# Side-chain swaps in a minibinder against a Flavobacteriales monooxygenase

A lone tryptophan stood out in the mostly helical binding site on the target, an antibiotic biosynthesis monooxygenase from Flavobacteriales. The site also held methionine, leucines, histidines and several acidic residues. No binding measurements underlie what follows: both structures and outcomes were predictions.

Target sequence: MLTYWKNGQAPSAPFFAVIFVSKKTDELEGYAAMDDLLMNEAQKQMGFLGYSSVSNSEGGIFISYWASREAIDIWRKHTDHQVAKQKAPRQWYQYYLSIISEVSSVREFHKNIQAMAE

Starting 74-residue minibinder: SGAEEWLGSFEDIFDLVRALKRMSNDELRAMRAALQEVVEEAEDDPDGHGTRFLAMFAMNVIRAELRRRARAAQ

Here is the predicted structure of the unmutated complex.
């Protein structure tokens, strides 16, 4: 699954998305351990709604979904304090782009697997 | 605590990771236990967020390294 919703389904709009696009270097010592920690911490934050993620050999797109701008600001202040002051992110990434966007509508489709089995 | 001072001695998390990877399995388990206490003590300290975060990071590195070593021994 590319998308995880905390409450099992897409929330009602409006909500917010933080879109992180990146290209990684070969210097990834500690990256997996940090990524796992940040994901686990994000999922515990008030206002966290879910995420979508895809990656390949060139890089990745990670989108986190949030109920409010305030929730994003609190989370970003936390990560800036803990991570952005370290030298490691500058070694892990060749490029990154971070976008905050408001989501004004959402539609989700799931193909019915059981109906197809007949 | 000794674990807290040890964590604070690193300027670069790459050096922290390398230091952990040089430890024996027994040393890693002992460090993980000490770091768990750092996490628990820091939960009640408003100025302990950075220390708690770094301790949790180190614990994740230890867990991954012990699992890697166990798989390599198979």

The binder met the target through its second and fourth helices. Each trial made one swap in the binder and was compared with the reference, the best design up to that point.

## Trial 1: V to R at position 17

Swapping V to R at position 17 was predicted to weaken binding greatly. V17, on helix 2, had rested against target E29. Arginine might have paired with that glutamate, but the variant could not be placed reliably, perhaps because the long side chain lacked room.

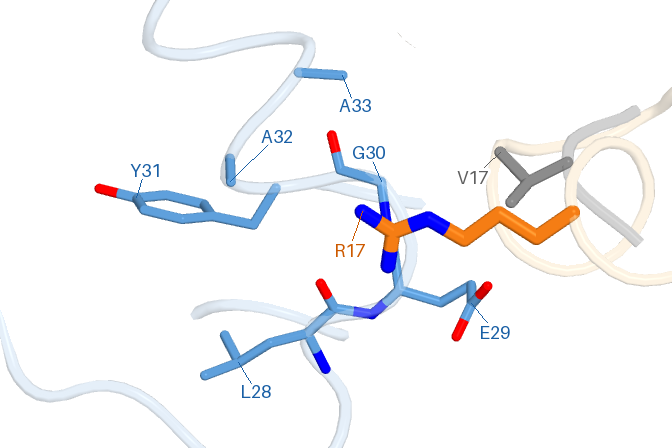
V (gray) to R (orange) at position 17, overlaid on the earlier pose, with target residues L28 to A33 in blue. Here and below, any dashes link polar atoms that lie close in one sampled model; only those that persist from model to model count as bonds in the text.

## Trial 2: A to D at position 64

A to D at position 64 brought a large predicted gain and became the reference. On helix 4, A64 had made no consistent contact, and D64 only grazed target A32 and A33. Such slight contacts did not explain the gain.

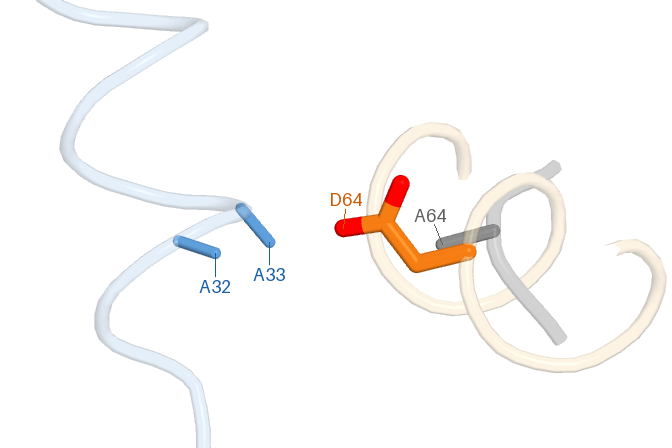
A to D at position 64, beside target A32 and A33.

## Trial 3: R to K at position 63

R to K at position 63 ranked worse and was dropped. R63, on helix 4, had formed a salt bridge with target D36, which lysine hardly reached. Since the charge was retained, arginine's length and forked tip probably mattered.

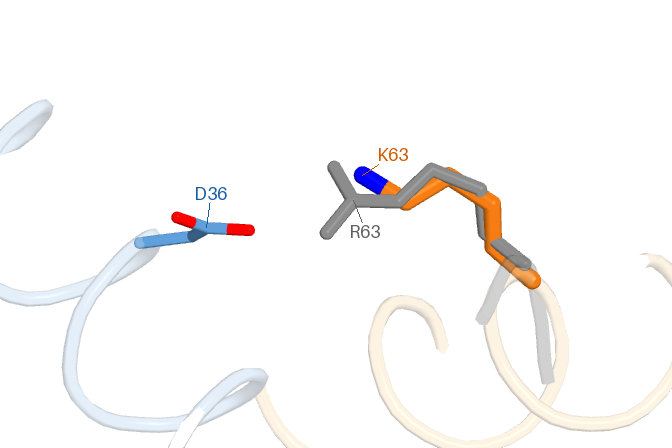
R to K at position 63, with target D36.

## Trial 4: R to N at position 52

The predicted effect of R to N at position 52 was strongly negative. R52, on helix 4, had formed a salt bridge with target E41, despite the target's positive K44 nearby. Short, neutral asparagine held no lasting contact, suggesting that the bridge outweighed any repulsion.

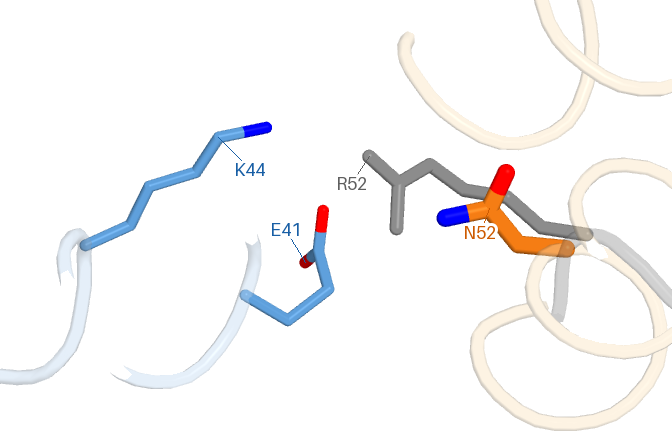
R to N at position 52, with target E41 and K44.

## Trial 5: N to F at position 60

N to F at position 60 left the ranking about level, so the reference stood. This helix 4 residue gave up a hydrogen bond to the backbone of target A33 and instead lay across A33, D36 and L37. Broader packing may have offset the lost bond.

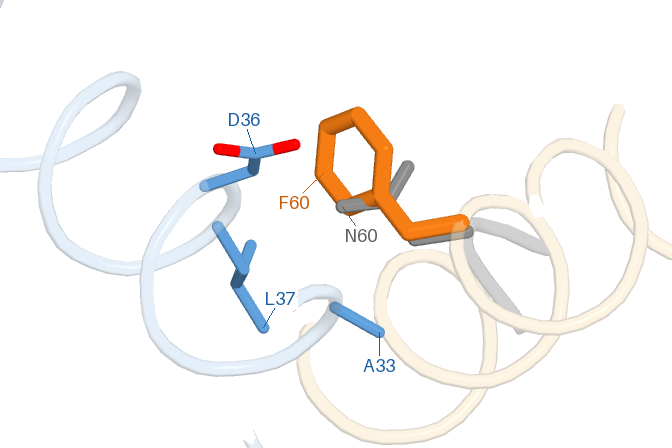
N to F at position 60, with target A33, D36 and L37.

## Trial 6: R to Q at position 63

R to Q at position 63 was predicted to diminish binding sharply. Glutamine lost the salt bridge to target D36 and found no replacement. Together with lysine's milder loss, this suggested that both charge and reach counted.

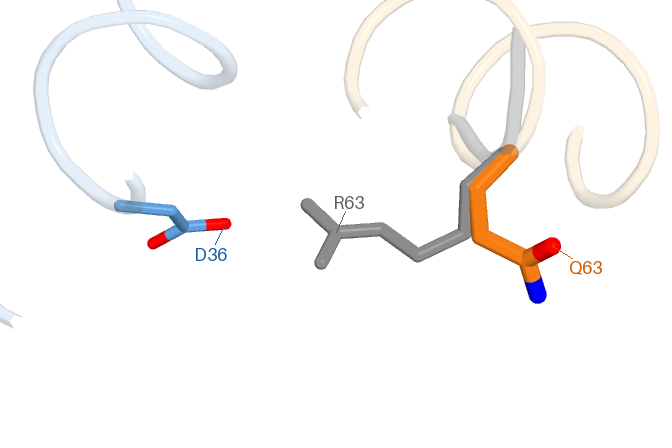
R to Q at position 63, with target D36.

## Trial 7: F to E at position 57

With F to E at position 57, the design ranked far worse. The ring, on helix 4, had covered target G30, A33 and M34, whereas the variant had no dependable binding arrangement. Burying a carboxylate against this nonpolar patch was probably costly.

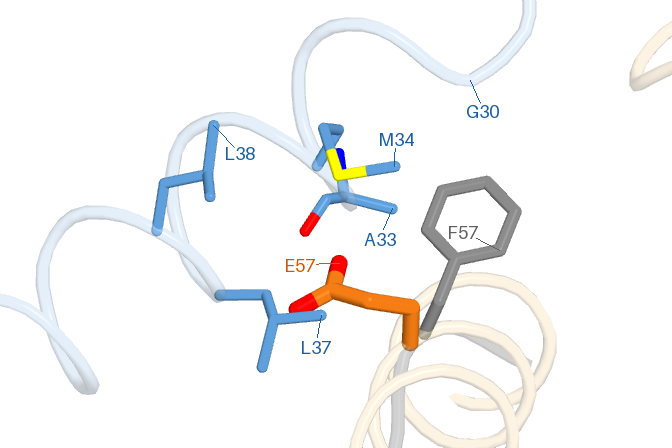
F to E at position 57, overlaid on the earlier pose, near target G30, A33 and M34.

## Trial 8: F to H at position 53

F to H at position 53 produced a large predicted loss. F53, on helix 4, had nestled among target M34, L37, L38, Q82 and V83. With histidine, the binder's placement became uncertain, and the smaller, more polar ring likely suited this greasy pocket poorly.

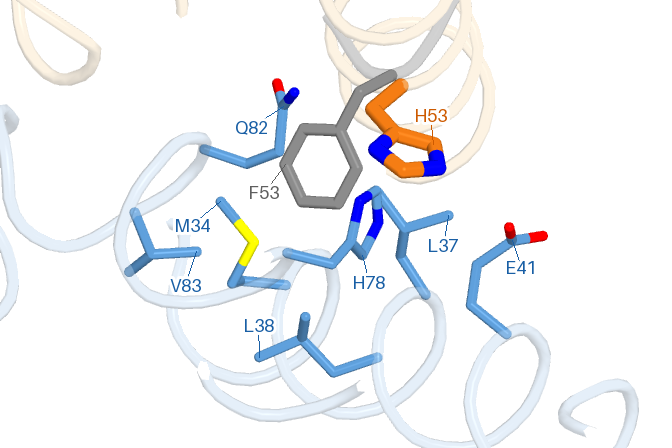
F to H at position 53, overlaid on the earlier pose, near target M34, L37, L38, Q82 and V83.

## Trial 9: I to W at position 13

I to W at position 13 made little predicted difference and was not kept. I13, on helix 2, had touched target Q86, A88 and W92, with a backbone hydrogen bond to Q86. Tryptophan also bonded to Q86 and added M34, V83 and P89, while binder F53 lost V83. The extra bulk may partly have redistributed the packing.

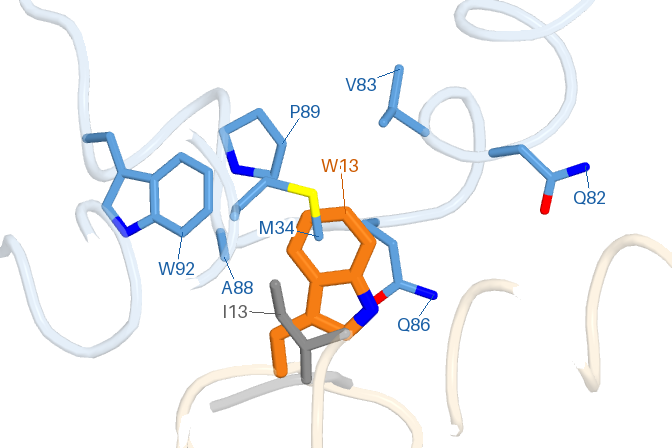
I to W at position 13, with target M34, V83, Q86, A88, P89 and W92.

## Trial 10: G to D at position 50

G to D at position 50 was predicted to strengthen binding and joined D64 in the reference. Glycine, on helix 4, had merely brushed target Q82. Aspartate hydrogen-bonded to H81 and Q82 and leaned on H81, plausibly anchoring the pocket's polar rim. Binder F53 also gained contact with target H78 and lost V83.

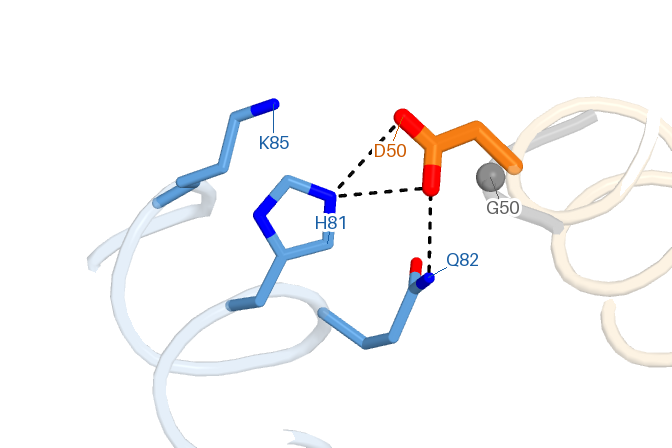
G to D at position 50, with target H81, Q82 and K85.

## Trial 11: H to L at position 49

The predicted effect of H to L at position 49 was neutral, and histidine stayed. Either side chain at this helix 4 position only skimmed target Q82, so leucine apparently had little surface to bury.

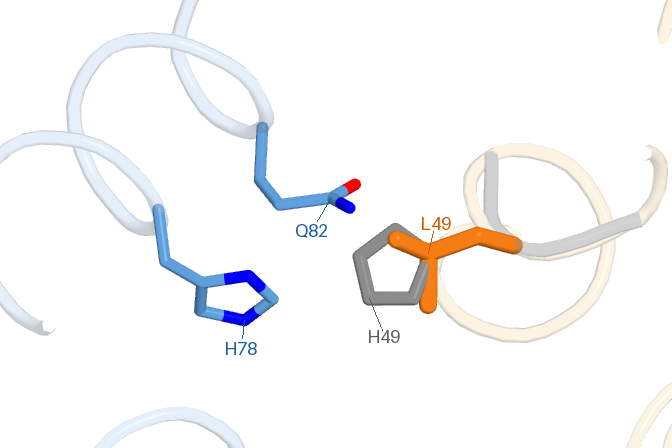
H to L at position 49, with target H78 and Q82.

## Trial 12: H to E at position 49

H to E at position 49 ranked better and was carried forward with D50 and D64. Histidine had lightly touched target Q82, whereas glutamate sat near target E41, a like charge that would ordinarily repel it. The contacts left this gain unexplained.

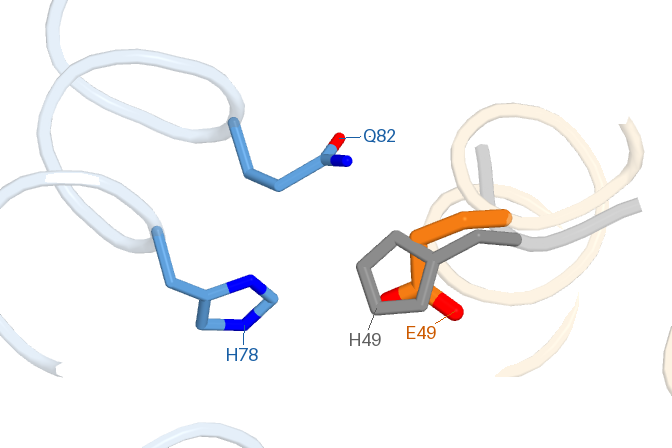
H to E at position 49, with target H78 and Q82.

## Trial 13: F to Y at position 53

Swapping F to Y at position 53 was predicted to weaken binding. Tyrosine formed hydrogen bonds to target E41 and H78 but lost phenylalanine's contacts with M34 and L38. The hydroxyl may have drawn the ring away from nonpolar packing worth more than the new bonds.

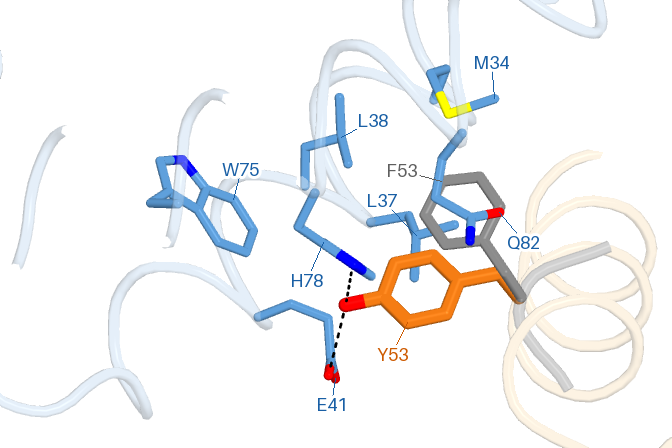
F to Y at position 53, with target M34, L38, E41 and H78.

## Trial 14: F to M at position 57

A large predicted loss followed F to M at position 57. Methionine kept target A33 and M34 and reached L37, but left G30. Hydrophobicity alone seemed insufficient: a flat ring probably fitted over the glycine better than a flexible chain.

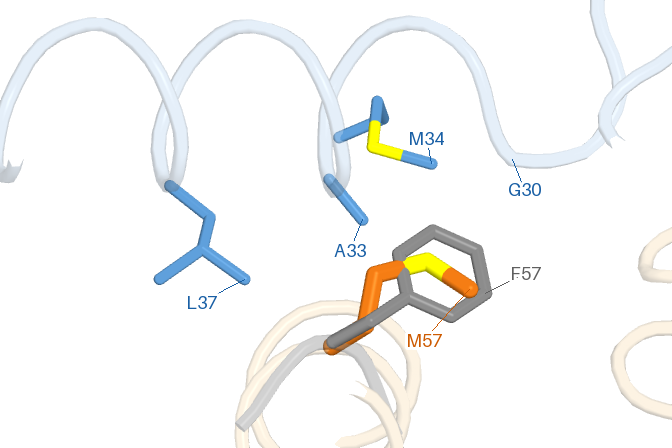
F to M at position 57, with target G30, A33, M34 and L37.

## Trial 15: D to N at position 50

D to N at position 50 ranked worse. In the current reference, D50 also formed a salt bridge with target K85. Asparagine preserved the hydrogen bonds to H81 and Q82 but not that bridge, pointing to a role for the charge itself.

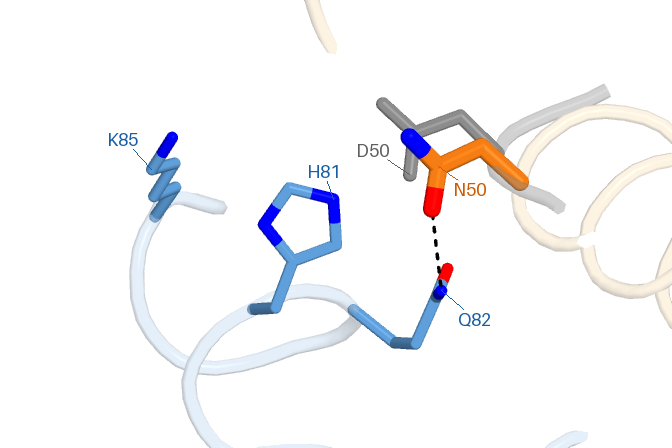
D to N at position 50, with target H81, Q82 and K85.

## Trial 16: F to Q at position 14

F to Q at position 14 was predicted to diminish binding. F14, on helix 2, had spanned target E29, A88 and Q91, while glutamine lay against P89 alone. The narrower polar side chain probably could not fill the same space.

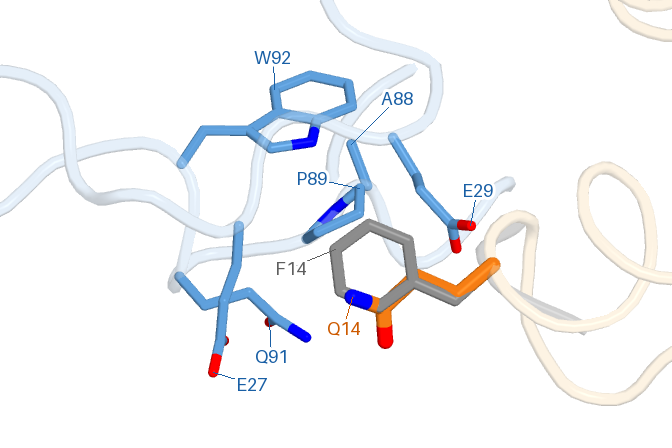
F to Q at position 14, with target E29, A88, P89 and Q91.

## The resulting design

The best design, from trial 12, combined H to E at position 49, G to D at position 50 and A to D at position 64. It ranked far better than the start, with a confidently predicted interface.

Final sequence: SGAEEWLGSFEDIFDLVRALKRMSNDELRAMRAALQEVVEEAEDDPDGEDTRFLAMFAMNVIRDELRRRARAAQ

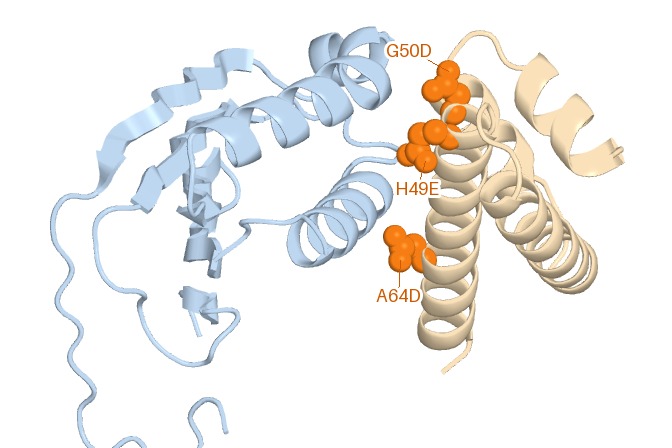
The final complex, with the target pale blue, the binder pale orange and side chains differing from the start as orange spheres.

## What this target wants from a binder

The predictions favored a phenylalanine core on helix 4, with binder F53 in the pocket lined by target M34, L37 and L38, and binder F57 over target G30, A33 and M34. On helix 2, they favored aromatic F14 and compact V17, while position 13 accepted isoleucine or tryptophan beside target W92.

Around that core, they favored complementary charges: binder R52 for target E41, R63 for target D36, and D50 for target K85, with hydrogen bonds to H81 and Q82. Acidic residues at binder positions 49 and 64 also ranked better, for unclear reasons, and position 60 tolerated asparagine or phenylalanine.

The predictions argued against polar or flexible replacements for the phenylalanines, shortening or neutralizing the salt-bridging side chains, and arginine at position 17.